A binder to this site on a Nudix hydrolase domain-containing protein from Actinomycetes faced a mixed chemical problem. Aromatic and aliphatic side chains from several strands and a helix formed a greasy surface, with acidic residues and backbone polar groups close by. Covering such a surface releases water, but any polar group buried in the process needs a new partner.

Target sequence: MTGRTRPGPRAADARPAAVLILFGDGPDGPDVLLLERAAELRSHASQPAFPGGAADATDADRAATALREAAEEVGLDPAGVEVLAVASPLYLQASHYLVTPVLAWWHTPCAVAPVDLAETSFVSRVPLAELADPVNRVMLRYAQGGLLSPAFQVHGMLVWGFTAGILDILLRLGGWERPWNHTAVVDYPPNAPRDERHHR

Starting nanobody (VHH) sequence: QLQLVESGGGLVQAGGSMRLSCAASGFSRTVYVGWHRQAPGKQRELVAKIFLEFTSYDDSVKGRFTISRDNTKNTVYLQMNSLKVEDTAVYYCAARNIFRPSRETYWGQGTQVTVSS

Modelled complex:
């Protein structure tokens, strides 16, 4: 995403969603909670993400959406969480969602783990220092002919797309960003897809 | 360890404007800052808050008050427009660094705002 998240005619009927950007103070310093979607839901790649999902008619607001989805996905206890800010929605054209980032503080951490392994394969608290470390930052070219966008290689994950875009902005806004090499490019998927090279 | 100093209060006529400042040594971008107020005989209430660049407001002040941060001056501002008599209160700056093990809230001494009809 080129950072253009503006309402338009198509955004007017986009489905509402929210993601939980949950900051905590873990054993390795300040961290953020990420999960990885199950590979069976994605035929070609793991997709690290913030907890979150589509709004439900019973949600009082987008913060409620983010917290409910986190509880459902990883067993997060919302009583240990304080919402700090609710950011302006971001339009995701590919999925036709209006996604509200909900920034929160994990003042009373609880044990978290995937609730349903068919949907979530992994959950991890990722230190902000690792995300900010220049050796972990690359530019990613997704699929053949794809645009370059910031990505992170952390905890055995390749964080890309919407999630990486949010993290990139947050590192800058929080003053955590360090200079890094924008000319280091990795291709995703990293394998040379023999079947796809015959697609024209 | 944060020491907060509010300034900018005083007497103003209804419909007027005023800007409060909250300065601190050692503000970082991760410091959560809120403006609270306490009217005579009332409980202290949150008026506006800022974390990073994200802001929120109590409904009674939306559209009239604006909170902002100048990280180069380690200062958070509350711009108050279209003031009403019911905005009369002592205004307090409160701050909390959410990435510290201590979750203590640090308070300033307060600054009086009096809105006369």
């Amino acid at each position: 995403m080129t950072g253009r998240t503006r309402p338009g005619p198509r955004a007017a009927d986009a489905r509402p969603a929210a993601v939980l950007i949950l900051f905590g103070d873990g054993p390795d310093g300040p961290d953020v909670l990420l999960l990885e979607r199950a590979a069976e839901l994605r035929s070609h790649a793991s997709q690290p993400a913030f907890p979150g999902g589509a709004a439900d008619a019973t949600d009082a607001d987008r913060a409620a959406t983010a917290l409910r989805e986190a509880a459902e996905e990883v067993g997060l206890d919302p009583a240990g969480v304080e919402v700090l800010a609710v950011a302006s929605p971001l339009y995701l054209q590919a999925s036709h969602y209006l996604v509200t980032p909900v920034l929160a503080w994990w003042h009373t951490p609880c044990a978290v783990a995937p609730v349903d392994l068919a949907e979530t394969s992994f959950v991890s608290r990722v230190p902000l220092a690792e995300l900010a470390d220049p050796v972990n930052r690359v530019m990613l070219r997704y699929a053949q002919g794809g645009l370059l966008s910031p990505a992170f290689q952390v905890h055995g994950m390749l964080v890309w797309g919407f999630t990486a875009g949010i993290l990139d902005i947050l590192l800058r806004l929080g003053g955590w960003e360090r200079p890094w090499n924008h000319t280091a490019v990795v291709d995703y998927p990293p394998n040379a897809p023999r079947d796809e090279r015959h697609h024209r | 360890q944060l020491q907060l100093v509010e300034s900018g209060g005083g007497l103003v006529q209804a419909g007027g404007s005023m800007r409060l400042s909250c300065a601190a040594s050692g503000f970082s971008r991760t410091v959560y800052v809120g403006w609270h107020r306490q009217a005579p005989g009332k409980q202290r209430e949150l008026v506006a808050k800022i974390f990073l660049e994200f802001t929120s407001y109590d409904d009674s002040v939306k559209g009239r008050f604006t909170i902002s941060r100048d990280n180069t001056k380690n200062t958070v501002y509350l711009q108050m427009n279209s003031l009403k008599v019911e905005d009369t209160a002592v205004y307090y700056c409160a701050a909390r660094n959410i990435f510290r093990p201590s979750r203590e809230t640090y308070w300033g001494q307060g600054t009086q705002v009096t809105v006369s009809s």

Residues are numbered sequentially along each chain, without an antibody numbering scheme. Every structure and effect described here came from a computed prediction of the interface, and none was measured. Each trial made one or more swaps in the template, meaning the best design up to that point.

## Trial 1: R96Y

R96Y in CDR3 left the modelled interface essentially unchanged. The arginine had formed a salt bridge with target E82. Tyrosine hydrogen-bonded to the same glutamate and lay against target W105, while binder I98 gained a backbone hydrogen bond to W105. The new contacts apparently offset the lost charge pair without surpassing it, and the starting design remained the template.

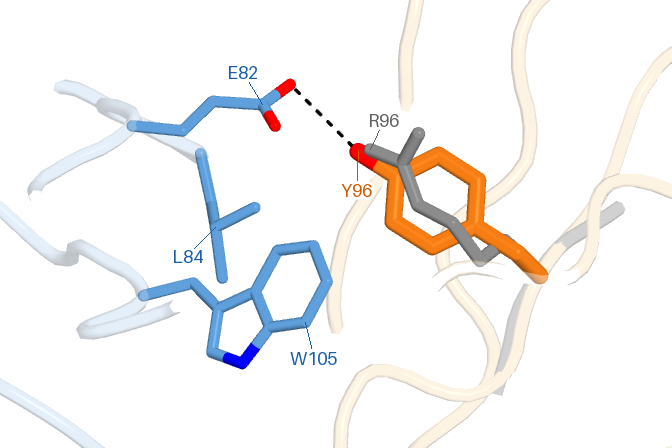
R96Y is shown with the old side chain in gray, the new one in orange, and target E82, L84 and W105 in blue. Dashes in these pictures mark polar contacts in a single prediction; the description keeps to bonds found in a majority of the models.

## Trial 2: F99L

With F99L in CDR3, the modelled interface deteriorated. Phenylalanine had nestled among target F23, P30, W105, L128 and W176, whereas the leucine variant could not be placed reliably. Leucine is still hydrophobic, so this aromatic-rich patch probably favored the size and flat face of a ring.

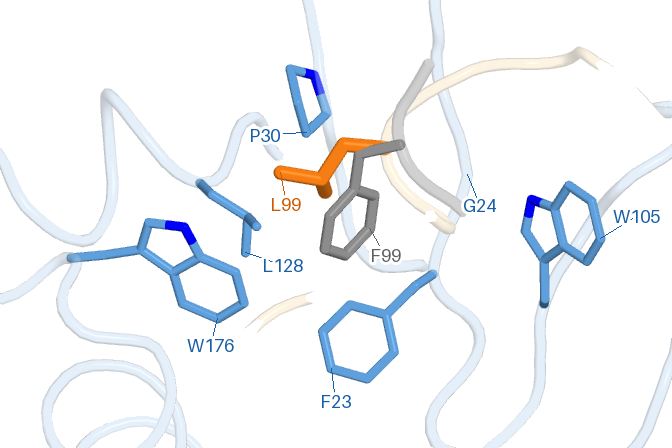
F99L is shown among target F23, G24, P30, W105, L128 and W176.

## Trial 3: R29D

The CDR1 swap R29D made the modelled interface deteriorate sharply. Arginine had hydrogen-bonded to the backbone of target R172 and L173 and rested on G174 and G175, at the end of a helix. The variant had no dependable pose. A helix's C-terminal end exposes carbonyl oxygens, which would be expected to welcome a positive donor and repel aspartate.

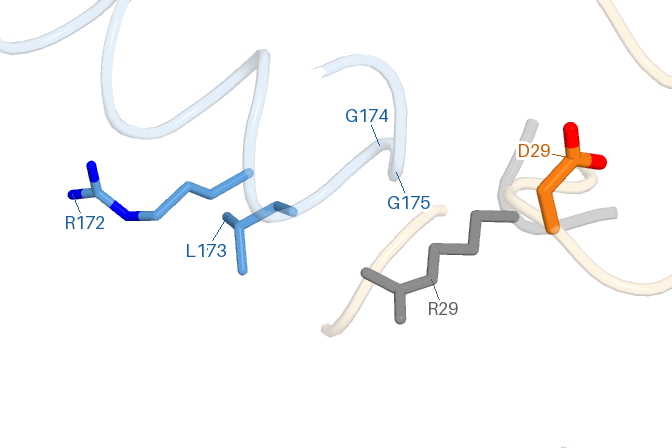
R29D appears beside target R172, L173, G174 and G175.

## Trial 4: E53Y+R96N

E53Y+R96N brought a large deterioration in the modelled interface. Binder E53, in CDR2, had leaned on target L173, and binder R96 had paired with target E82. Neither replacement could be located with confidence. A short, neutral asparagine cannot make that salt bridge, and tyrosine may have crowded the helix, but the two effects could not be separated.

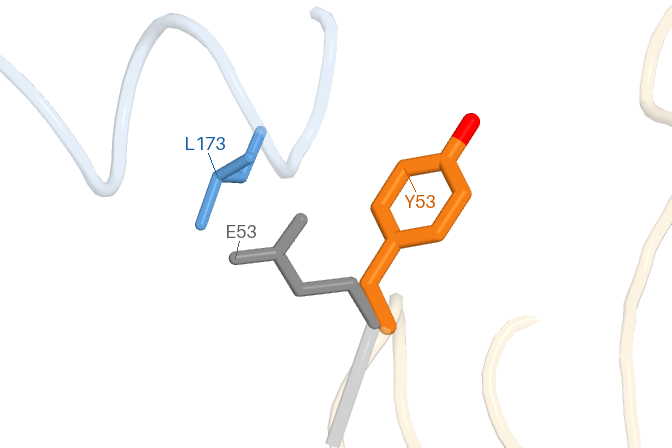
E53Y is shown near target L173, with the variant laid onto the template's pose.

## Trial 5: F99N

The modelled interface deteriorated severely with F99N. A small polar amide replaced the ring that had contacted target F23, W105 and their neighbors, and the binding geometry became uncertain. The loss exceeded that with leucine, suggesting that hydrophobic bulk supplied part of this position's value and aromatic shape added more.

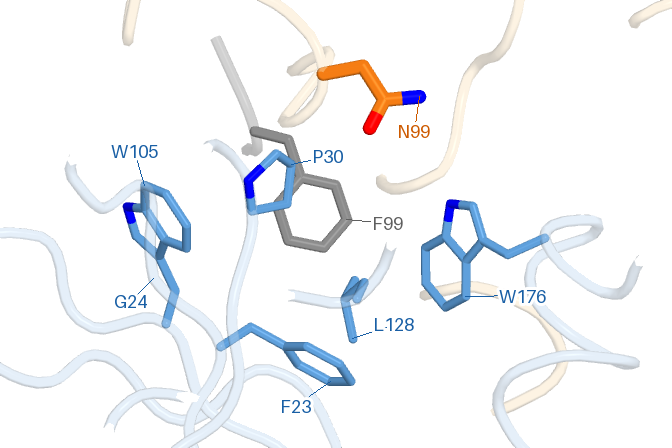
F99N is overlaid on the template's pose among target F23, G24, P30, W105, L128 and W176.

## Trial 6: R29G

After R29G, the modelled interface deteriorated. Glycine had no side chain to reach the backbone of target R172 and L173, and no trustworthy pose emerged. The penalty was smaller than with aspartate, consistent with glycine removing a useful interaction without adding an unfavorable charge.

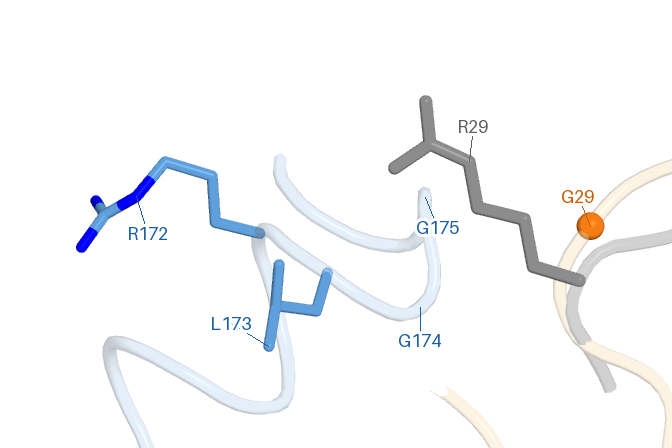
R29G is shown with target R172, L173, G174 and G175.

## Trial 7: R29M+R96K

Combining swaps as R29M+R96K caused the modelled interface to deteriorate greatly. The arginines had engaged the target's helix end and its E82, but their replacements had no clear placement. Methionine offers length without hydrogen-bond donors, and lysine offers charge without arginine's broad, planar head. Either shortfall could have contributed.

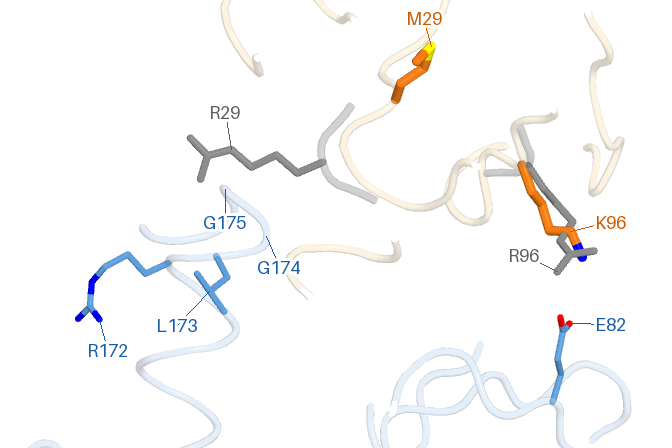
R29M+R96K is laid onto the template's pose beside target E82, R172, L173, G174 and G175.

## Trial 8: F51H+R96W

A steep deterioration of the modelled interface followed F51H+R96W. Binder F51, in CDR2, had sat against target F23, L84 and L103, a nonpolar patch on the strands. The variant's pose was unreliable. Histidine may have been too polar for that patch, and tryptophan could not keep the salt bridge to target E82, although neither swap was tested alone.

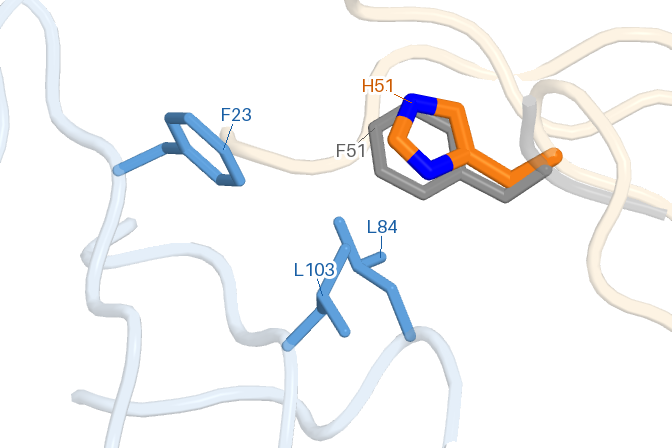
F51H is superimposed on the template's pose with target F23, L84 and L103.

## Trial 9: F51Y+F99Y

With F51Y+F99Y, the modelled interface deteriorated heavily. Both phenylalanines had contacted target F23 and the hydrophobic residues around it, and the tyrosine variant found no convincing pose. Each swap added only a hydroxyl, so at least one of these sites probably lacked the room or the hydrogen-bond partner for it.

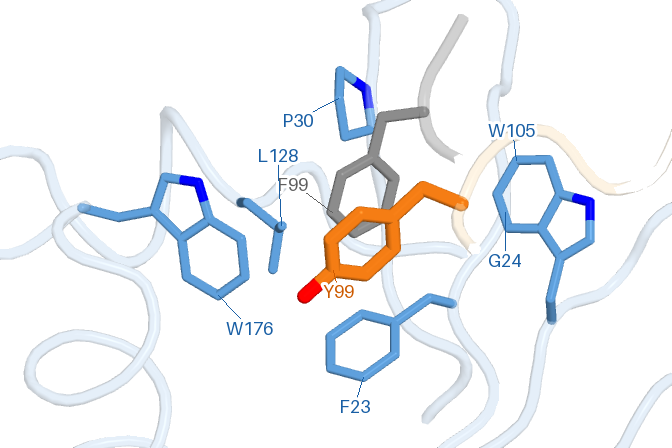
F99Y is placed on the template's pose among target F23, G24, P30, W105, L128 and W176.

## Trial 10: E53I+R96H

The modelled interface deteriorated strongly under E53I+R96H. The original residues had contacted target L173 and E82, respectively, and the new contacts were too uncertain to read. Isoleucine would seem compatible with a leucine, but its branched shape might have fitted poorly. Histidine, shorter than arginine and mostly neutral, was another plausible cause. The template was still the starting design.

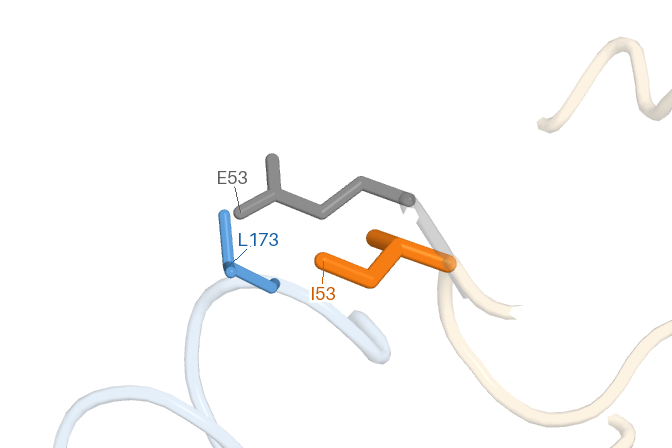
E53I is shown next to target L173.

## Trial 11: S56N

S56N in CDR2 improved the modelled interface greatly. Serine had made no steady contact, whereas asparagine lay against target A85 and V86 and hydrogen-bonded to the V86 backbone. Binder K49 also gained a hydrogen bond to the backbone of target L84, while binder F54 lost its contact with target A85.

The longer amide apparently reached a strand that serine could not, adding directional bonds beside the hydrophobic contacts. S56N was carried into the template.

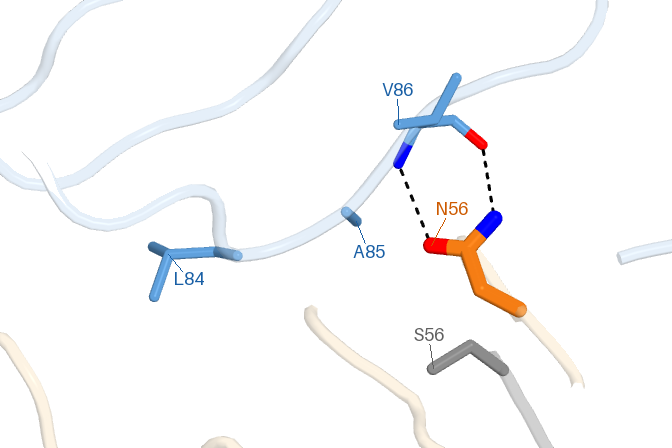
S56N is shown alongside target L84, A85 and V86.

## Trial 12: R100G

The modelled interface improved with R100G in CDR3. Neither residue touched the target consistently, and the only contact change was that binder F54 no longer met target L170. The contacts therefore did not explain the gain, though glycine may have eased the loop's conformation next to binder F99. The template now held S56N+R100G.

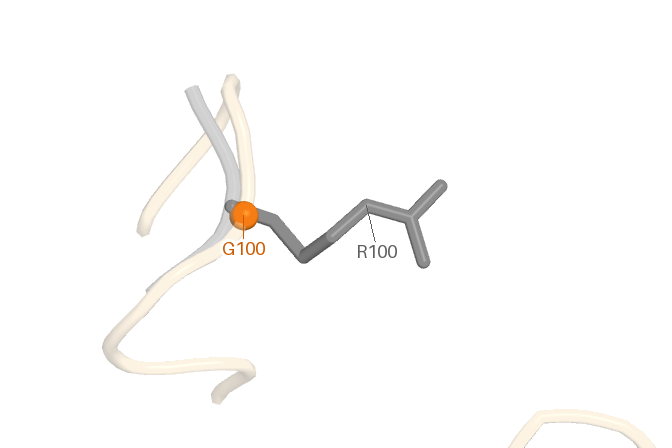
R100G is shown with no target residue close enough to be drawn.

## Trial 13: R103I

R103I in CDR3 led to a large deterioration of the modelled interface. This arginine had contacted target H107 in the starting design, but in the current template it formed a salt bridge with target D25 and rested on W105. Isoleucine only grazed W105.

Elsewhere, binder K49 and N56 gained contacts along target V83 to A85, and binder L52 lost target F23. Those gains seemingly could not replace arginine's charge and reach, and the swap was dropped.

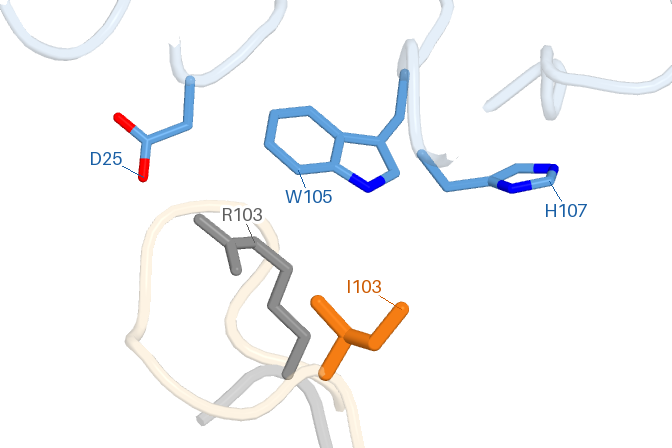
R103I appears with target D25, W105 and H107.

## Trial 14: V31T+T55A

With V31T+T55A, the modelled interface improved. Binder position 31, in CDR1, had no stable target contact before or after. In CDR2, T55 had brushed target V86, and alanine brushed both V86 and G3.

The clearer changes lay nearby. Binder K49 gained a hydrogen bond to the backbone of target V83, binder N56 gained contact with target A85, and binder L52 shifted from target F23 to L173. CDR2 may have settled more favorably, but neither swap could be credited alone. Both joined the template.

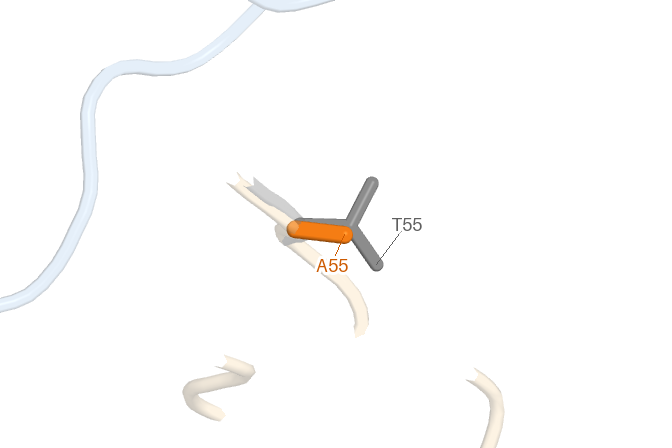
T55A is shown without target residues, none being near enough to draw.

## Trial 15: N56F+R103L

N56F+R103L made the modelled interface deteriorate drastically. Asparagine had bonded to the backbone of target V86, and arginine had paired with target D25. Neither nonpolar side chain could supply those interactions, and the variant's position was unresolved. The result agreed with the earlier single swaps at these positions, without showing how the loss was divided.

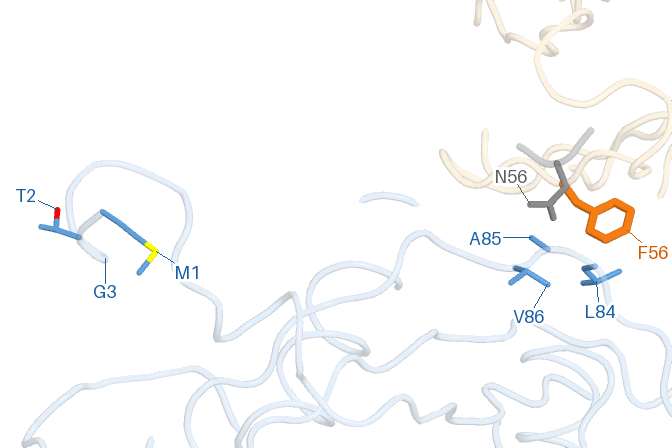
N56F is shown with target M1, T2, G3, L84, A85 and V86.

## Trial 16: F51V

The modelled interface deteriorated sharply after F51V. Phenylalanine had spanned target F23, L84 and L103, but valine reached only L84. Binder T30 lost target G174, binder K49 lost its bond to target V83, and binder L52 moved from target L173 back to F23. A new salt bridge between binder R103 and target E82 did not compensate. Valine was probably too small to fill the patch and hold the neighboring loops in place.

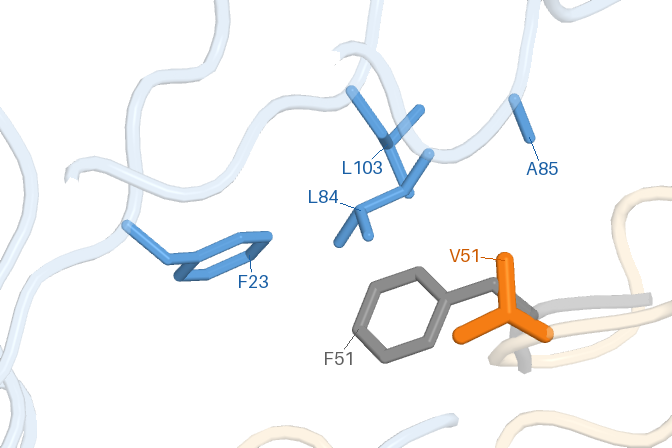
F51V is shown against target F23, L84, A85 and L103.

## Trial 17: F51D

F51D produced a major deterioration in the modelled interface. The ring that had covered target F23, L84 and L103 gave way to a carboxylate, and no reliable arrangement was predicted. Aspartate likely combined valine's lack of bulk with the cost of stripping water from a charge on a nonpolar surface.

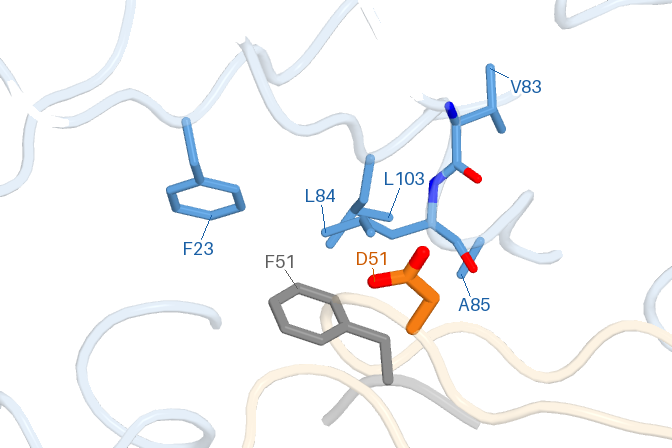
F51D is laid onto the template's pose near target F23, V83, L84, A85 and L103.

## Trial 18: T30L

With T30L in CDR1, the modelled interface deteriorated. Threonine had fitted against target G174 and W176, while leucine kept no lasting contact, although binder F51 picked up target A85. The spot seemed to suit a compact side chain better than a larger, greasier one, and the template kept T30.

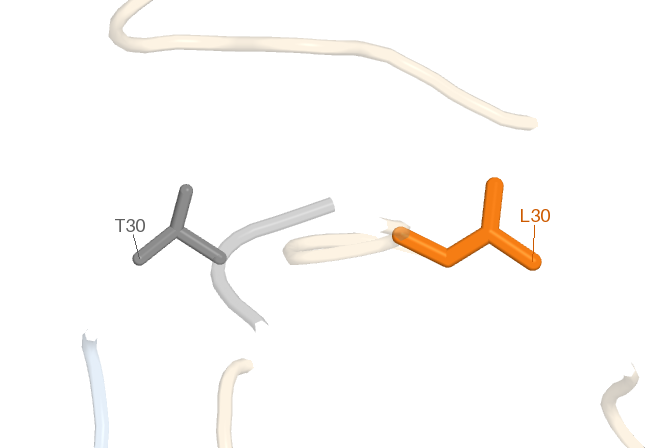
T30L is shown with the old binder laid onto the new pose and no target residue close enough to draw.

## What the predictions favored

The best design overall carried V31T+T55A+S56N+R100G. Its modelled interface was greatly improved over the start and was predicted with confidence.

Final sequence: QLQLVESGGGLVQAGGSMRLSCAASGFSRTTYVGWHRQAPGKQRELVAKIFLEFANYDDSVKGRFTISRDNTKNTVYLQMNSLKVEDTAVYYCAARNIFGPSRETYWGQGTQVTVSS

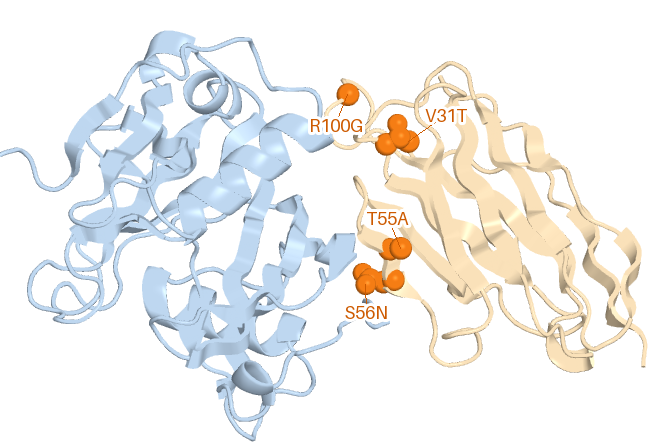
The final complex is shown with the target in pale blue, the binder in pale orange, and side chains that differ from the start as orange spheres.

The predictions favored a hydrophobic center built on two binder phenylalanines: F51 against target F23, L84 and L103, and F99 against target F23, P30, W105 and W176. Smaller or more polar replacements fared worse at both, as did a pair of tyrosines. Binder Y32, L52, E53, F54 and I98 extended this packing, though their individual contributions were not isolated.

Around that center, the favored side chains were polar and long enough to reach a partner. Binder N56 and K49 bonded to the target's strand backbone, and binder R103 paired with target D25. Binder position 96 served target E82 about equally as arginine or tyrosine. At the target's helix end, arginine was preferred at binder position 29, although it retained only its contact with target G174 in the final model, and a compact threonine was preferred beside it. Binder G100 and the T31 and A55 pair helped with little direct contact, for uncertain reasons.

The predictions argued against shrinking the central rings or making them polar, placing negative charge at the helix end or on the hydrophobic patch, and exchanging the outer hydrogen-bonding and charged side chains for purely nonpolar ones.